# Fitting a nanobody to a DUF3293 protein

The surface covered by this nanobody combined polar loops, strand residues and a hydrophobic stretch of helix. It belonged to a DUF3293 domain-containing protein from an unclassified Thioalkalivibrio. All structures and outcomes here were computed, so they are plausible predictions that no measurement has confirmed.

Target sequence: MLLRIGQRDPRLEAAVQAQGVKQASLLTAWNPRSDPLPEPENRARQARLERELAQAGWRCWPTVHRDPAGRWADEPGCCVLGMGAAELDTWMVGFDQNAAVVIEPPGTPRLVWHPALRSAG

Starting nanobody: QVQLVESGGGVVQAGGSLRLSCAASGSTSRISIMAWYRQAPGNVRRLVAAIDVRSDLTNYEDSVRGRFTISRDNAENTVSLQMNSLKPEDTAIYYCNVITSDSLNPNTGRSWGQGTQVTVSS

Numbering ran sequentially along each chain, without an antibody scheme. Each step was compared with the baseline, the best design up to that point.

## Around the target's W113 and L117

According to the structural model, the first swap, T to F at position 58, increased binding. In the binder's CDR2, threonine had grazed target L111 and W113, while phenylalanine grazed only W113. The benefit may have been indirect, since binder L47 now packed on W113 and binder N59 hydrogen-bonded to the L111 backbone. F58 was kept.

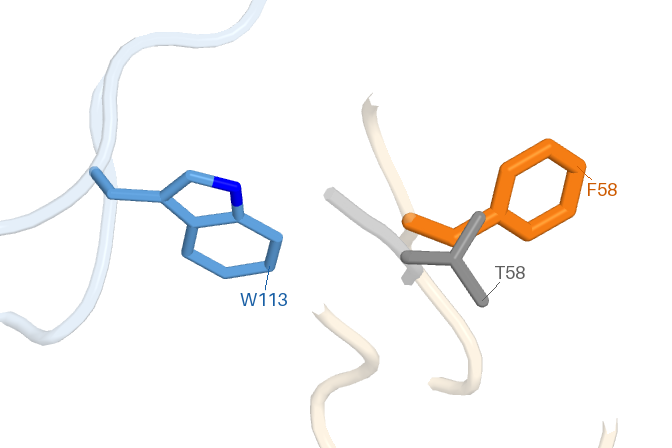
T to F at position 58 beside target W113, with the old side chain gray, the new one orange and the target blue. These views use one predicted model apiece and draw its polar contacts as dashes; the text counts only contacts that most of the models share.

For A to V at position 50, the computed result was weaker binding. Both CDR2 side chains rested against target W113, but binder L47 lost its contact with that ring, suggesting that branched valine crowded the site. Alanine stayed.

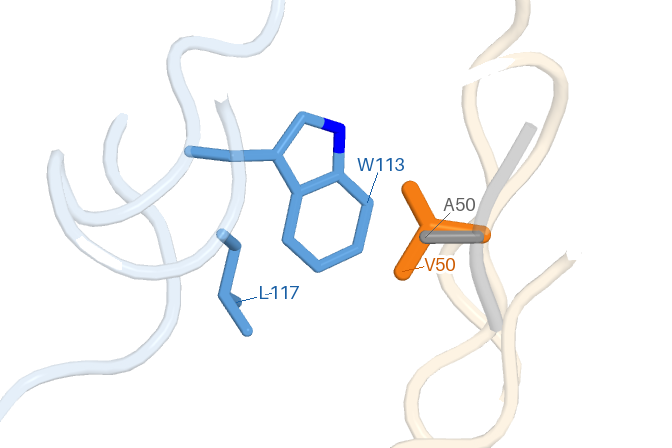
A to V at position 50, with target W113 and L117.

Honestly, A to V at position 35 looked like a wash in the prediction. Neither CDR1 residue held a steady target contact. The framework gained packing on target L117, S119 and G121, perhaps offset by lost CDR3 contacts with target R33 and A116. The baseline stood.

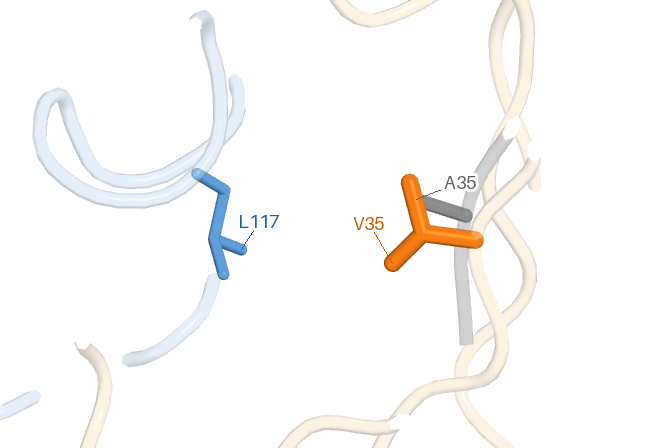
A to V at position 35, with target L117.

Swapping I to R at position 33 left the modelled hold neither tighter nor looser. This CDR1 isoleucine had packed on target N98, W113 and L117. Arginine, with its long hydrocarbon stem, retained the W113 and L117 packing and hydrogen-bonded to the L117 backbone. However, binder S32 and D52 lost bonds to target N98 and S34, respectively. The swap was set aside.

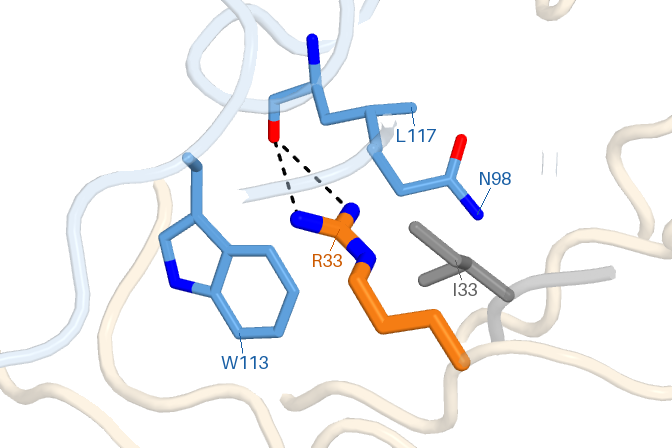
I to R at position 33, with target N98, W113 and L117.

The model indicated that A to M at position 35 decreased binding. Like alanine, methionine found no lasting target partner, while binder D52 lost its bond to target S34 and binder R54 its packing there. Extra bulk may have disturbed the neighboring CDR2, and alanine remained.

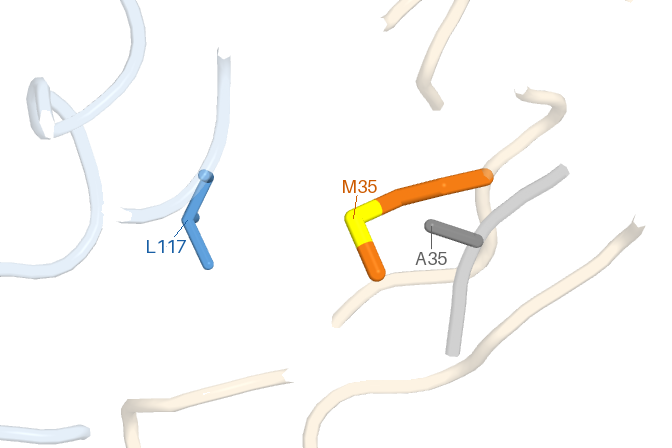
A to M at position 35, with target L117.

## The target's R71 loop and the CDR1–CDR2 face

Tighter binding was computed for D to Q at position 56. Aspartate had formed a salt bridge with target R71, whereas neutral glutamine kept only the packing against it. The contacts did not explain the gain, but Q56 joined the baseline.

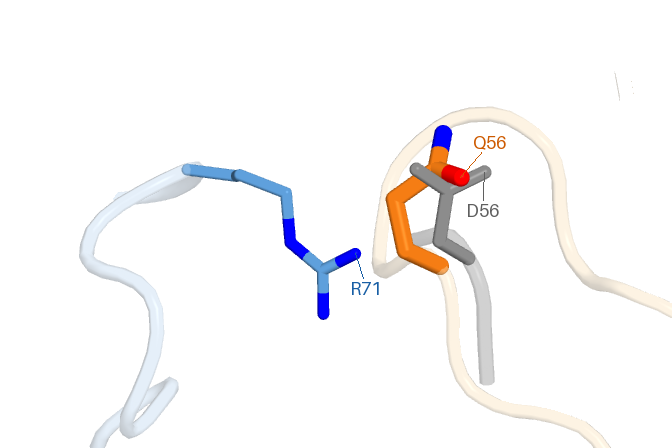
D to Q at position 56, with target R71.

Frankly, I to P at position 33 looked like a large predicted setback. Isoleucine had nestled against target N98, W113 and L117, but the variant could not be placed reliably and was dropped. Proline restricts the backbone and may have distorted CDR1.

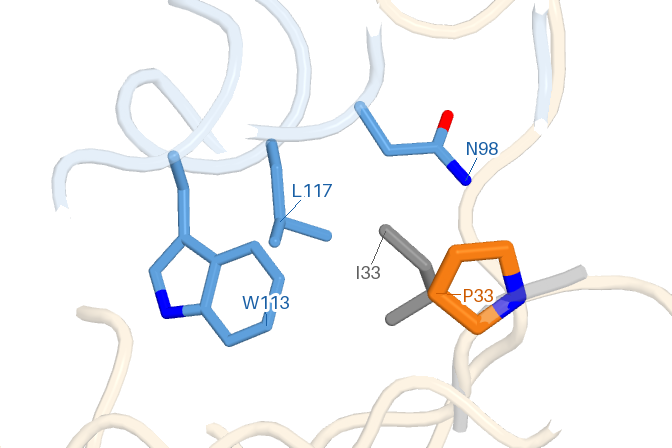
I to P at position 33, laid onto the earlier design's pose, with target N98, W113 and L117.

With A to L at position 35, the predicted hold became far looser. Alanine had only brushed target L117, and leucine yielded no trustworthy complex. Together with valine and methionine, this suggested limited room at the site. Alanine was retained.

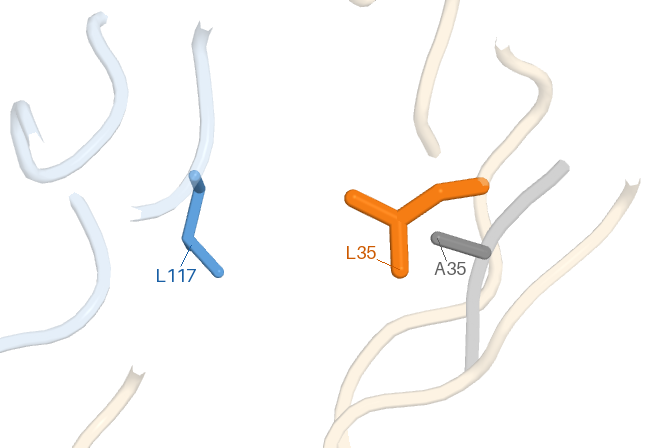
A to L at position 35, with target L117.

In the model, D to M at position 52 greatly decreased binding. Aspartate had hydrogen-bonded to target S34 and N98, while methionine lay against target W113 instead. Hydrophobic packing apparently could not replace those polar links, and the swap was discarded.

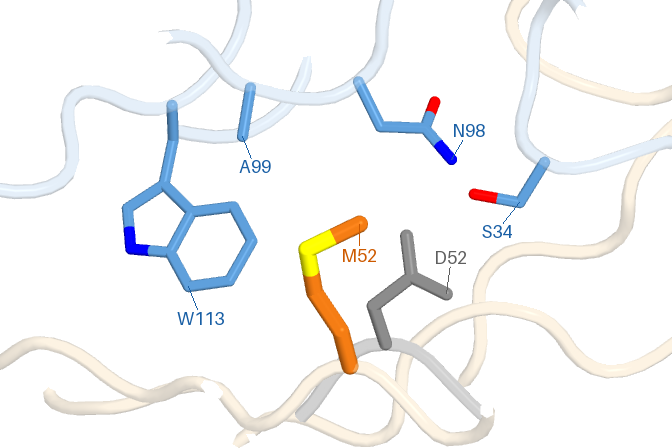
D to M at position 52, with target S34, N98, A99 and W113.

## CDR3 and the target's L111 strand

The computation for F to A at position 58, together with S to N at position 101, gave much weaker binding. Binder F58 had skimmed target W113, and S101 in CDR3 had hydrogen-bonded to target D35 and R33. No dependable pose emerged, and neither swap could be blamed alone. Both were dropped.

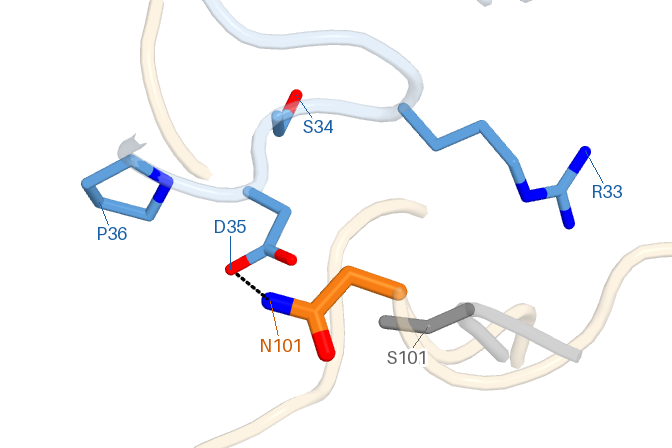
S to N at position 101, with target R33, S34, D35 and P36.

R to Y at position 110 looked like a step backward in the model. The binder's arginine had donated a hydrogen bond to the backbone of target A116, while tyrosine made no persistent contact. That missing bond plausibly explained the decline, and arginine stayed.

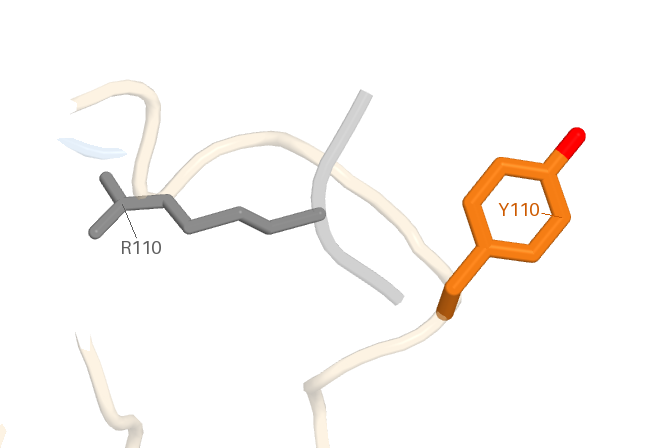
R to Y at position 110, with the old binder laid onto the new pose and no target residue close enough to draw.

Changing N to E at position 59 made the expected hold tighter. Both residues bonded to the backbone of target L111 and packed on L111 and W113. Elsewhere, binder P106 gained packing on target R33, and binder R54 lost a salt bridge to target E75. The negative charge may have suited the target's nearby R110, although no salt bridge appeared there. E59 was carried forward.

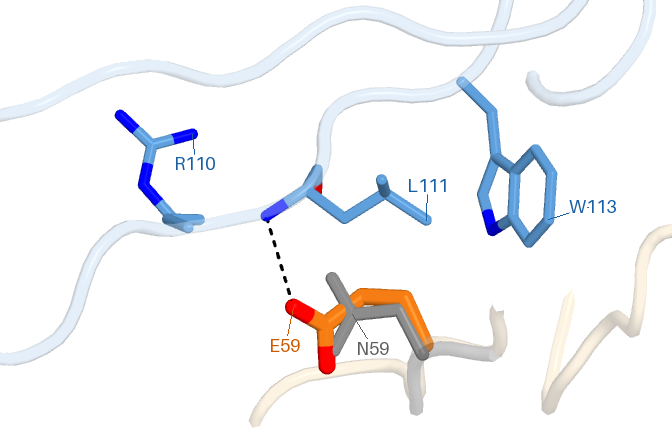
N to E at position 59, with target R110, L111 and W113.

According to the model, E to F at position 59 sharply decreased binding. Phenylalanine still touched target W113 but gave up both the bond and the packing at target L111. The site seemed to need a polar residue able to engage that strand, and E59 remained.

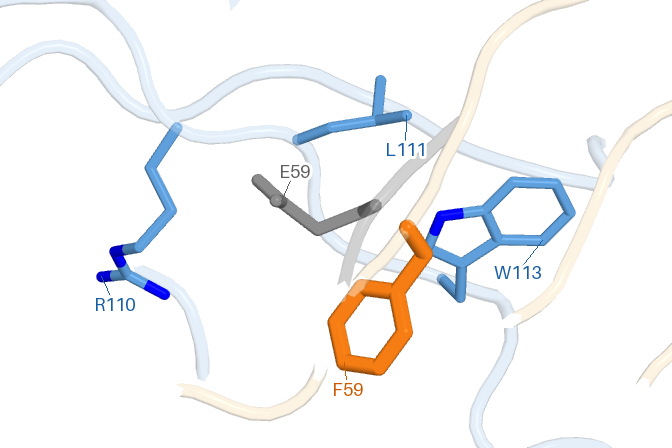
E to F at position 59, with target R110, L111 and W113.

## The target's helix and surrounding loops

Far weaker binding was computed for I to K at position 33. Isoleucine's packing on target N98, W113 and L117 gave way to an uncertain pose, and the swap was rejected. Since arginine had been tolerated in an earlier baseline, positive charge alone was an unlikely cause. Lysine perhaps could not reproduce arginine's contacts.

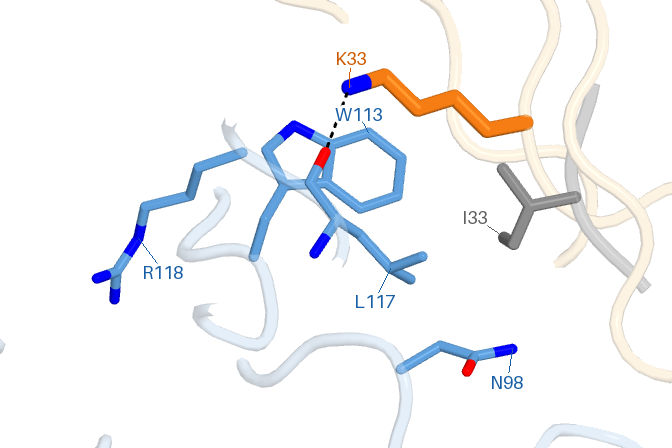
I to K at position 33, with target N98, W113, L117 and R118.

Taken together, S to P at position 55 and I to L at position 99 looked like an improvement in the prediction. Proline lost serine's backbone bond to target W72 but packed on both R71 and W72, while leucine lost isoleucine's contact with target L117. Binder R54 gained bonds to the backbone of target W30 and N31. Proline may have stiffened CDR2 in a useful shape, but neither swap was tested alone. Both entered the baseline.

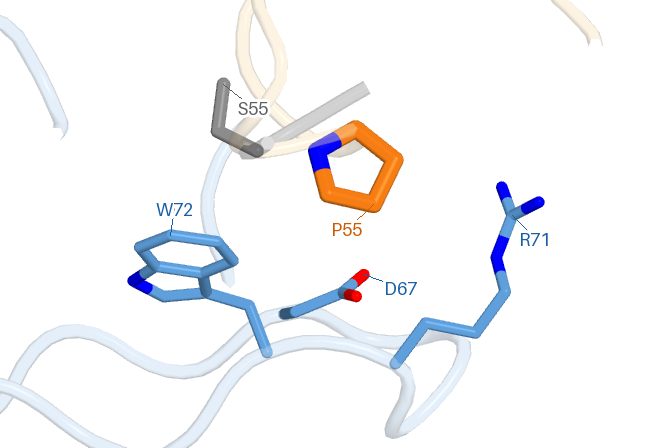
S to P at position 55, with target D67, R71 and W72.

After N to D at position 105, the modelled hold was about the same. Neither CDR3 residue engaged the target steadily, which probably explained the indifference, although binder S103 gained a backbone bond to target R33. Asparagine stayed.

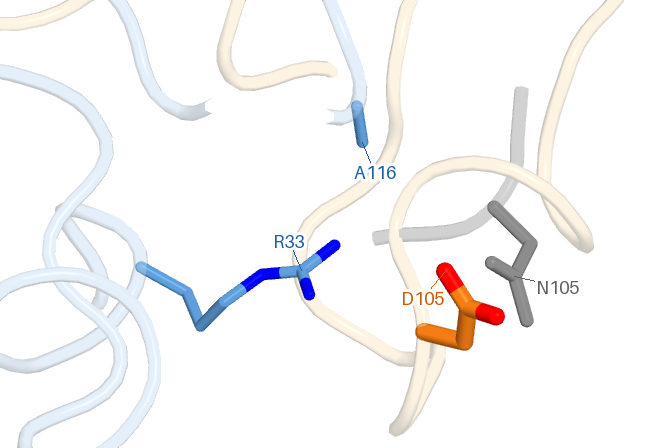
N to D at position 105, with the old binder laid onto the new pose, beside target R33 and A116.

The model predicted that D to N at position 52, combined with L to Y at position 104, greatly decreased binding. Asparagine kept the contacts with target N98 and W113 but lost the bond to S34. Tyrosine preserved leucine's packing on target R33 and H114 and added a bond to H114. Binder R54 lost its bonds to target W30 and N31. A disrupted CDR2 network was a possible cause, though the swaps were not separated. Neither was kept.

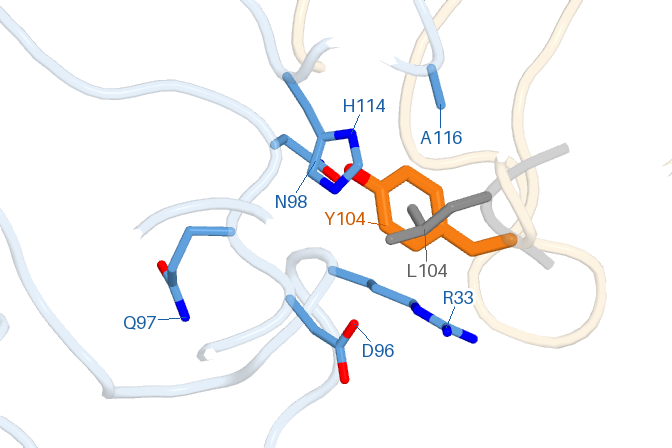
L to Y at position 104, with target R33, D96, Q97, N98, H114 and A116.

## The whole interface

The best design carried P55, Q56, F58, E59 and L99. It was predicted to bind far better than the starting nanobody, with a confidently modelled interface.

Final nanobody: QVQLVESGGGVVQAGGSLRLSCAASGSTSRISIMAWYRQAPGNVRRLVAAIDVRPQLFEYEDSVRGRFTISRDNAENTVSLQMNSLKPEDTAIYYCNVLTSDSLNPNTGRSWGQGTQVTVSS

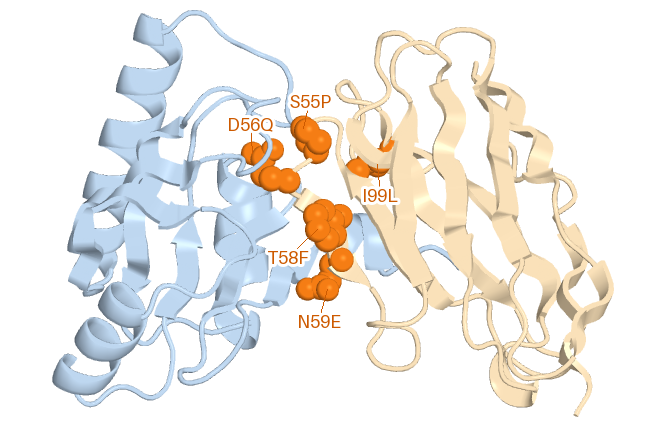
The final complex, with the target pale blue, the binder pale orange and side chains that differ from the start as orange spheres.

The predictions favored hydrophobic cover for target L111, W113 and L117, supplied by binder I33, L47, L57 and a small A50. Around this patch they favored polar partners: binder D52 for target S34 and N98, binder E59 for the L111 backbone, and binder R54 for target W30, N31, S34 and E75. In CDR3, S101, L104 and P106 covered target R33, H114 and A116. The model also preferred neutral glutamine at binder position 56, aromatic phenylalanine at 58, and proline at 55 paired with leucine at 99.

The predictions argued against added bulk at binder position 50, leucine or methionine at 35, proline or lysine at 33, tyrosine at 110, and trading the acidic side chains at 52 and 59 for hydrophobic ones.